The starting design is a 66-residue minibinder that lays its third helix across acidic loops and strands of a Micrococcaceae polyketide cyclase. All structures and binding effects described here are computed predictions, not measurements.

Target: MNEPQAQTHTAEKSVSASGFVAASPHALYEYLRDPRNQAAVDGSGMIRAASADPGSEGEAVQGALDSEGQVFVMDMLWTDGTTKYQVENTVTRIGDDGIEWLVADYGNDPQGWRWGWLFETAEGGTSVTNYCDWSDITDPKVLEAKGFPVVDPEKIAVTVRNLQERFS

Starting design: VSFEEFDFDSDDYDELIAEFRDHAQVRKVARKLAAMPPPGGPADEREQRRLQRSLFYALRGARRAQ

Modelled complex:
């Protein structure tokens, strides 16, 4: 039995993992636009669930995402394995080429880091990248407090392998 | 133009709102923002800013989809 492959990448202000998934970009968009499915493939250990919480301003979507500007809440577990918290994510790009969002601690403004997916057509399927990017953080206190990269690229590779397995 | 540079009091904003009034996400957020009373302090300012951010991305997404 062949093991799925996912390759990690580390840059100055981003970490990612990429791999081939035997599904079209549109099929991946349809699957991942539902935050419950993002939670299902998460390899970081940080996503507990897509939350039913309406958001700090009552605008959160309770289902599959379809538009930039939508907000969704996720129940999270910090890297210590014990601290529970929530994030409010604002969608910044969504379609057959990928899904991206700004992350904010619940009730707070985003501070400039993003998570997302890139979908690039490849023979027989899609070259998929899952990434975290913190290049827009300007406040050095935020950089110090969060300690980027928060998620080891090898755990991002687990997420990609889980997605590969789902579409295998 | 970034969210931080966007002017919600501009003629450009008014034109975008008029053009995309029937877009579901734009309408939802624009109604909520319009119903907000003037901010009375930091919590109200955060609420306004969050709704403005959602609206900015909704307008940008609506225009790109044309």
């Amino acid at each position: 039995m062949n093991e799925p492959q996912a390759q990690t990448h580390t840059a100055e202000k981003s970490v990612s993992a990429s791999g081939f998934v035997a599904a079209s970009p549109h099929a991946l968009y349809e699957y991942l636009r539902d935050p419950r499915n993002q939670a299902a493939v998460d390899g970081s250990g940080m996503i507990r669930a897509a939350s039913a919480d309406p958001g700090s301003e009552g605008e959160a979507v309770q289902g599959a995402l379809d538009s930039e500007g939508q907000v969704f809440v996720m129940d999270m577990l910090w890297t210590d394995g014990t601290t529970k918290y929530q994030v409010e994510n604002t969608v910044t790009r969504i379609g057959d080429d990928g899904i991206e969002w700004l992350v904010a601690d619940y009730g707070n403004d985003p501070q400039g880091w993003r998570w997302g997916w890139l979908f690039e057509t490849a023979e027989g399927g899609t070259s998929v990248t899952n990434y975290c990017d913190w290049s827009d953080i300007t406040d050095p206190k935020v950089l110090e407090a969060k300690g980027f990269p928060v998620v080891d690229p090898e755990k991002i590779a687990v997420t990609v392998r889980n997605l590969q397995e789902r579409f295998s | 133009v970034s969210f931080e540079e966007f002017d919600f009091d501009s003629d450009d904003y008014d034109e975008l709102i008029a053009e995309f009034r029937d877009h579901a996400q734009v309408r939802k957020v624009a109604r909520k923002l319009a119903a907000m009373p003037p901010p009375g302090g930091p919590a109200d300012e955060r609420e306004q800013r969050r709704l403005q951010r959602s609206l900015f991305y909704a307008l940008r997404g609506a225009r790109r989809a044309q």

Along helix 3, binder R49 and R53 form salt bridges with target D109, R50 with target E88, and R64 with target E68. Binder Y57 rests against target E68, T92 and L102, while binder S54 and R60 hydrogen-bond to the target backbone at G69 and T92, respectively. From helix 2, Q25 meets target S67. Each step edits the reference, meaning the best binder design so far.

## Step 1: positions 61 and 64

In the G61->Y, R64->K variant, predicted binding is far weaker than in the reference. Tyrosine adds bulk where glycine grazed target E68, and lysine shortens the side chain bridging to that glutamate. Either could matter, but the variant has no reliable pose to inspect.

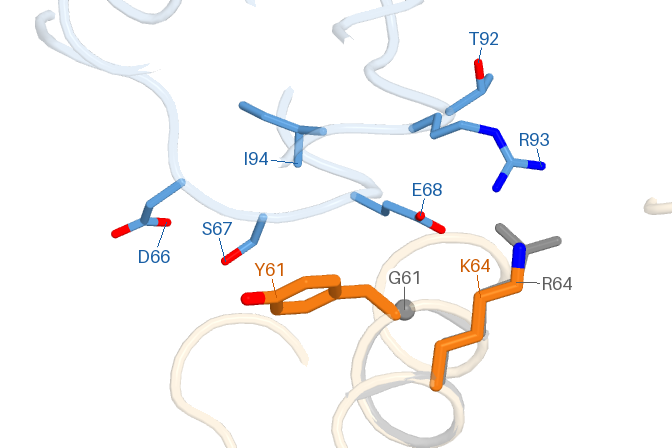
G61->Y and R64->K overlaid on the reference pose near target E68 and T92, with old side chains gray, new ones orange and target residues blue. Each close-up shows one of several predicted models, with close polar atoms joined by dashes; the description keeps to bonds found in a majority of the models.

## Step 2: positions 53 and 61

R53->K with G61->H greatly weakens predicted binding. Lysine keeps the charge but may not reproduce arginine's fit against target D109 and P110, while histidine crowds a former glycine site. The binder's placement becomes uncertain.

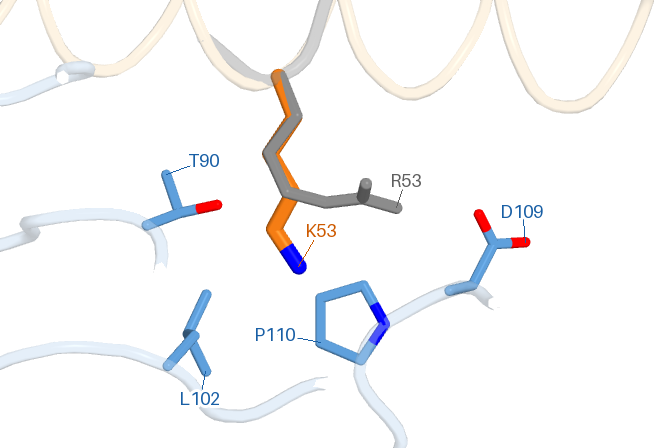
R53->K overlaid on the reference pose, near target D109 and P110.

## Step 3: positions 28 and 61

The K28->I and G61->Y edits seem to hurt modelled binding badly. The old residues only brushed target E59 and E68, yet confident docking is lost. Large side chains at binder position 61 may fit poorly, though none is tested alone.

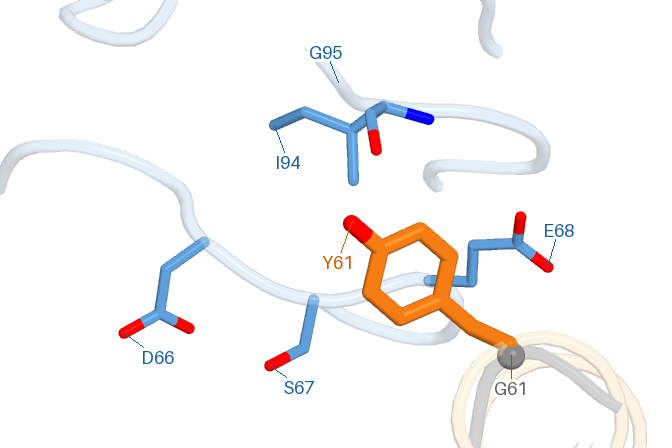
G61->Y overlaid on the reference pose, near target S67 and E68.

## Step 4: positions 53 and 64

Relative to the reference, R53->M with R64->Q is expected to bind worse. Neutral side chains cannot keep the salt bridges to target D109 and E68, which may explain why no dependable pose emerges.

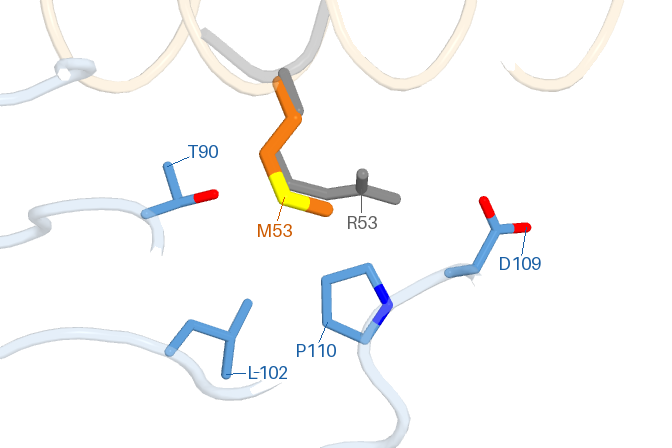
R53->M near target D109 and P110.

## Step 5: positions 46 and 54

With R46->Y and S54->D, the computed interaction is much weaker than the reference's. Tyrosine replaces an arginine that skimmed target G107, and aspartate puts negative charge where serine bonded to target G69. The pose is unresolved, but repulsion from the acidic surface is plausible.

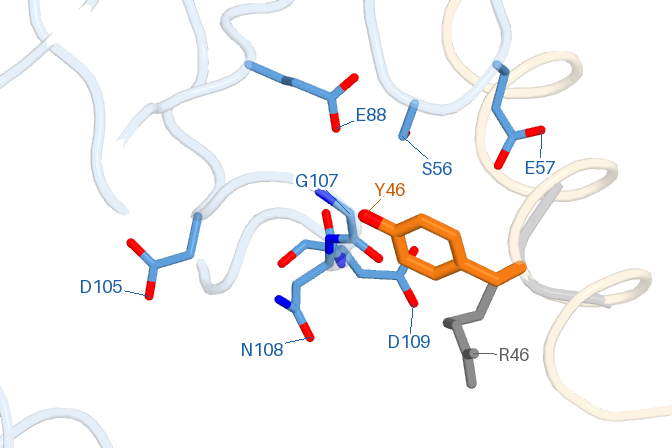
R46->Y overlaid on the reference pose, near target G107 and D109.

## Step 6: positions 53, 57 and 58

Together, R53->F, Y57->W and A58->L sharply weaken predicted binding. They remove a charged partner of target D109 and enlarge two side chains beside target E68. With no trustworthy pose, lost attraction and crowding cannot be separated.

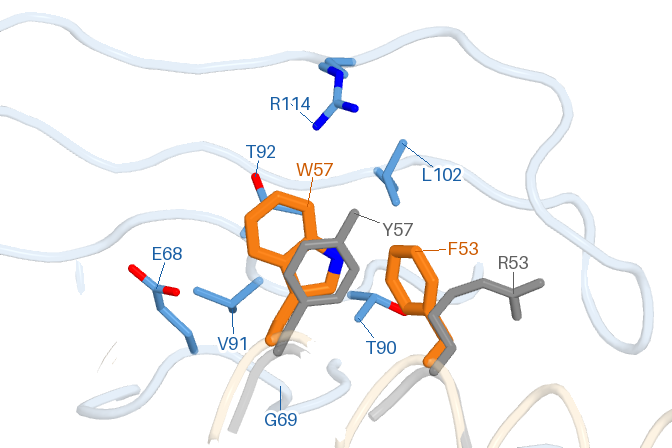
Y57->W and R53->F overlaid on the reference pose, near target E68, T92 and L102.

## Step 7: positions 32, 46 and 51

The K32->A, R46->H and L51->H edits seem to help modelled binding. Binder H46 gains a hydrogen bond to target D109, H51 newly brushes target G58, and A32 gives up lysine's faint contacts with that loop. Elsewhere, binder R53 gains contact with target T90, while binder E47 and R50 leave target E57. The new bond and the separation of two glutamates may both contribute. This variant becomes the reference.

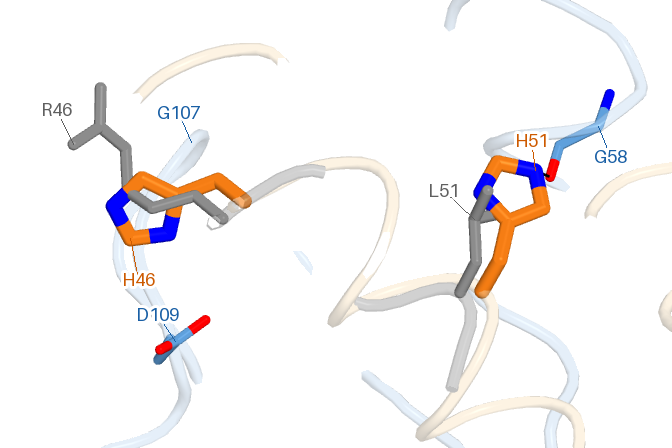
R46->H and L51->H near target G58, G107 and D109.

## Step 8: positions 31 and 47

Relative to the reference, R31->E with E47->R is predicted to bind better. Binder E47 had remained near another acid, target E59, so reversing its charge plausibly relieves repulsion, although R47 makes no lasting contact here. Position 31 has no stable target contact before or after. Both edits are carried forward.

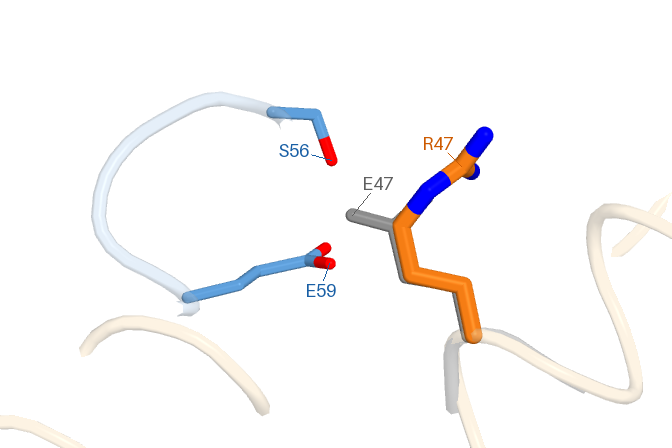
E47->R near target S56 and E59.

## Step 9: positions 47 and 49

In the R47->K, R49->F variant, predicted binding falls far below the reference's. No convincing pose remains. Losing the salt bridge from binder R49 to target D109 is the likelier cause, since position 47 keeps its charge.

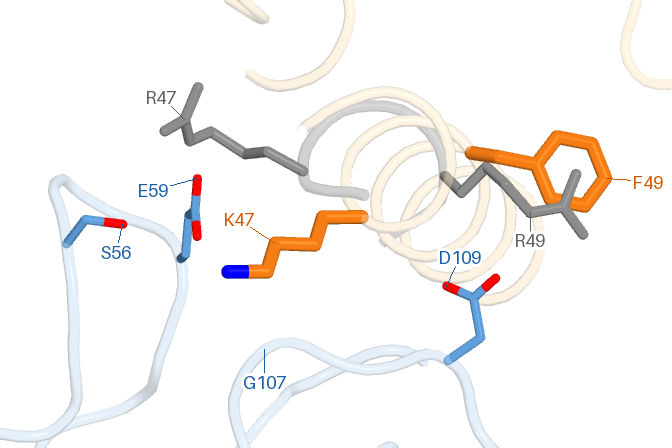
R47->K and R49->F overlaid on the reference pose, near target E59 and D109.

## Step 10: positions 50, 53 and 57

Combining R50->I, R53->E and Y57->F greatly weakens computed binding. Isoleucine cannot bridge to target E59 and E88, glutamate would face target D109 with like charge, and phenylalanine lacks tyrosine's hydroxyl. Docking becomes unreliable, and the charge changes obscure whether that hydroxyl matters.

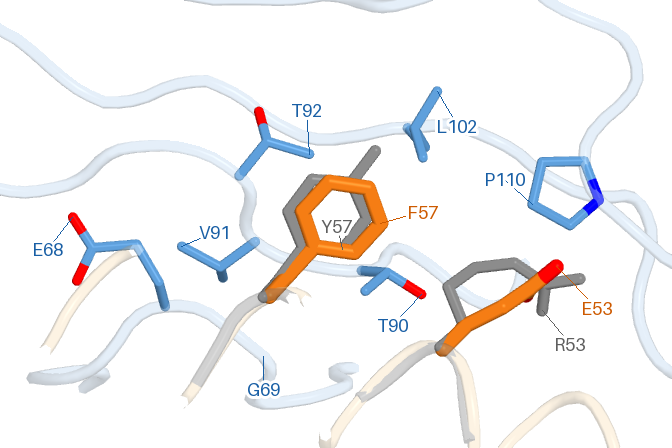
Y57->F and R53->E overlaid on the reference pose, near target T92, L102 and P110.

## Step 11: positions 47 and 57

The R47->Y and Y57->N edits appear to hurt predicted binding severely. Asparagine probably cannot cover target E68, T92 and L102 as the aromatic ring did, and binder position 47 also loses its positive charge. The new contacts are uncertain.

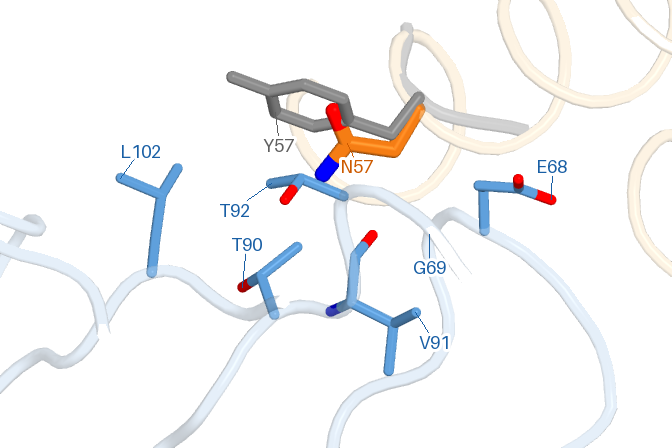
Y57->N overlaid on the reference pose, near target E68, T92 and L102.

## Step 12: positions 46 and 51

Compared with the reference, H46->Q with H51->S is expected to bind far worse. Glutamine bonds to the backbone of target G107 and touches D109, but loses histidine's hydrogen bonds to target E88 and D109. Serine gives up contact with target E59, and binder R53 leaves target T90. A new bond from binder R50 to the backbone of target N108 apparently cannot compensate.

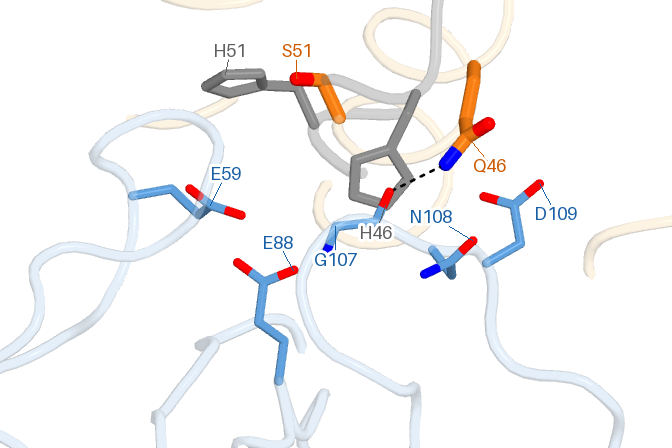
H46->Q and H51->S near target E59, E88 and D109.

## Step 13: positions 54 and 57

With S54->D and Y57->W, modelled binding is much weaker than in the reference. An acid replaces the serine bonded to target G69, and a larger ring replaces the tyrosine against target T92 and L102. The pose is unreliable, as in steps 5 and 6, suggesting that one or both edits fit poorly.

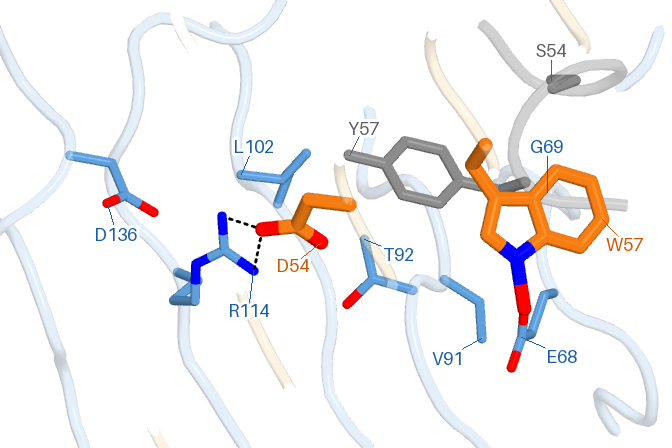
Y57->W and S54->D near target E68, G69 and L102.

## Step 14: positions 46 and 58

H46->R with A58->F strongly weakens predicted binding. Arginine touches target D109 but lacks histidine's hydrogen bonds. Phenylalanine spreads over target S67 through Q70, which alanine hardly reached, while binder S54 loses its packing against target G69 and binder H51 shifts from target E59 to E57. The added bulk may displace more useful contacts.

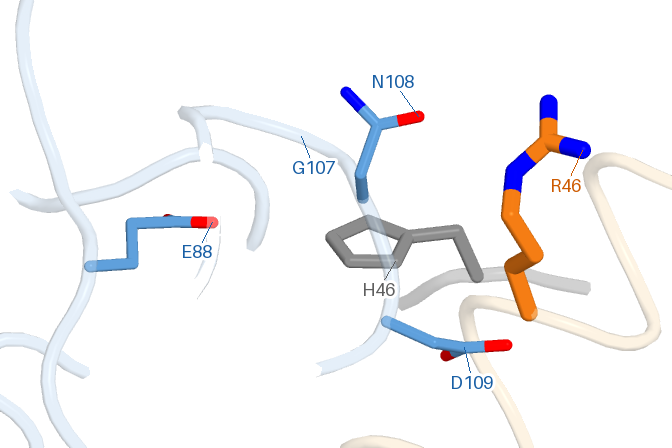
H46->R near target E88 and D109.

## Step 15: positions 25, 50 and 61

The Q25->V, R50->E and G61->S edits seem very damaging to computed binding. The binder is no longer placed with confidence. Reversing the charge that paired with target E59 and E88 is the chief suspect, though the edits beside target S67 and E68 may contribute.

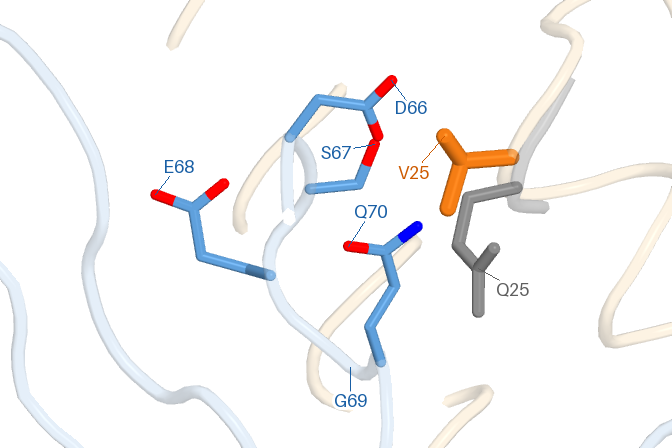
Q25->V overlaid on the reference pose, near target S67 and Q70.

## Step 16: positions 23, 50 and 57

Relative to the reference, the H23->W, R50->N, Y57->K variant is predicted to bind far worse. Binder H23 lies in a loop without lasting target contact. The lack of a credible pose more likely reflects losing the bridges to target E59 and E88 and the ring against target L102.

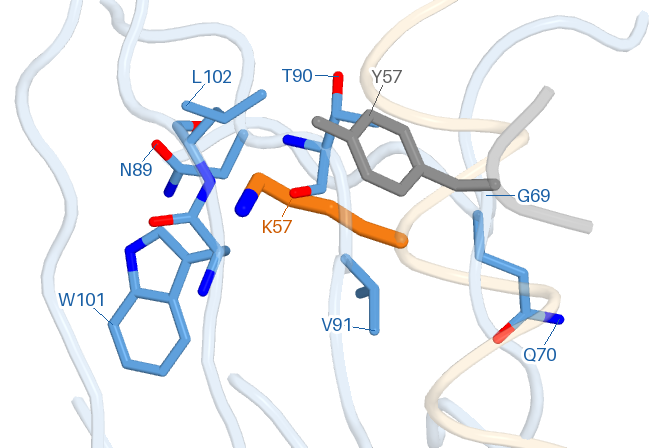
Y57->K overlaid on the reference pose, near target T90 and L102.

## Step 17: positions 46, 53 and 60

In the H46->N, R53->K, R60->E variant, expected binding is far weaker than in the reference. Two partners of target D109 change, and an acid replaces the arginine bonded to the backbone of target T92. The uncertain pose leaves their separate effects unclear.

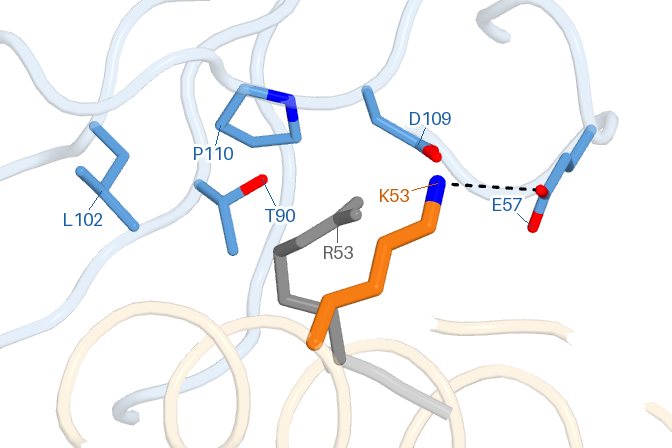
R53->K near target T90, D109 and P110.

## Step 18: positions 13 and 32

Y13->A with A32->L improves predicted binding. Leucine reaches from helix 2 to lie against target E59, which alanine did not. Binder K28 also settles against that glutamate, binder S54 hydrogen-bonds to it, and binder R50 gains contact with target S56. Position 13, in helix 1, stays off the interface, so leucine is the likelier contributor, though it is not tested alone. Both edits are kept.

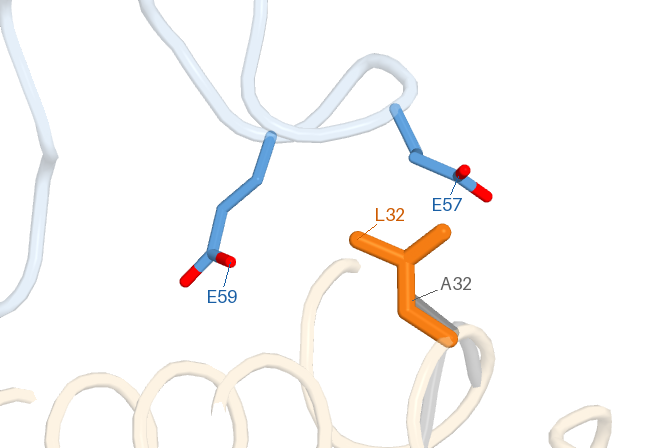
A32->L near target E57 and E59.

## The resulting design

The design from step 18 is the best overall and is predicted to bind far better than the start. It carries Y13->A, R31->E, K32->L, R46->H, E47->R and L51->H.

Final design: VSFEEFDFDSDDADELIAEFRDHAQVRKVAELLAAMPPPGGPADEHRQRRHQRSLFYALRGARRAQ

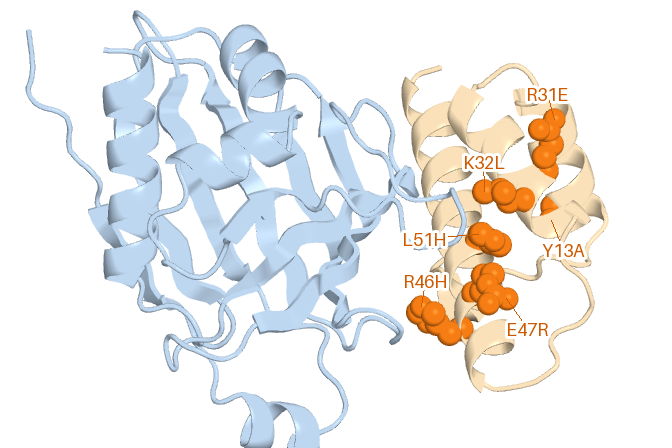
The final complex, with the target pale blue, the binder pale orange and side chains that differ from the start as orange spheres.

The predictions favor a positively charged helix facing this acidic surface. In the final model, binder R47 pairs with target E57, R49 and R53 with target D109, R50 with target E59 and E88, and R60 and R64 with target E68. Histidines suit binder positions 46 and 51, the first hydrogen-bonding to target E88 and D109, the second to target E59.

They also favor a small hydrogen-bonding serine at binder position 54, tyrosine at 57 against target T92 and L102, and support from helix 2, where Q25 meets target G69, and K28 and L32 meet target E59.

Because the edits come in groups, the cautions are inferences. The predictions disfavor replacing the interface arginines, even with lysine, adding acids to the binding face, exchanging binder Y57, and enlarging binder A58 or G61.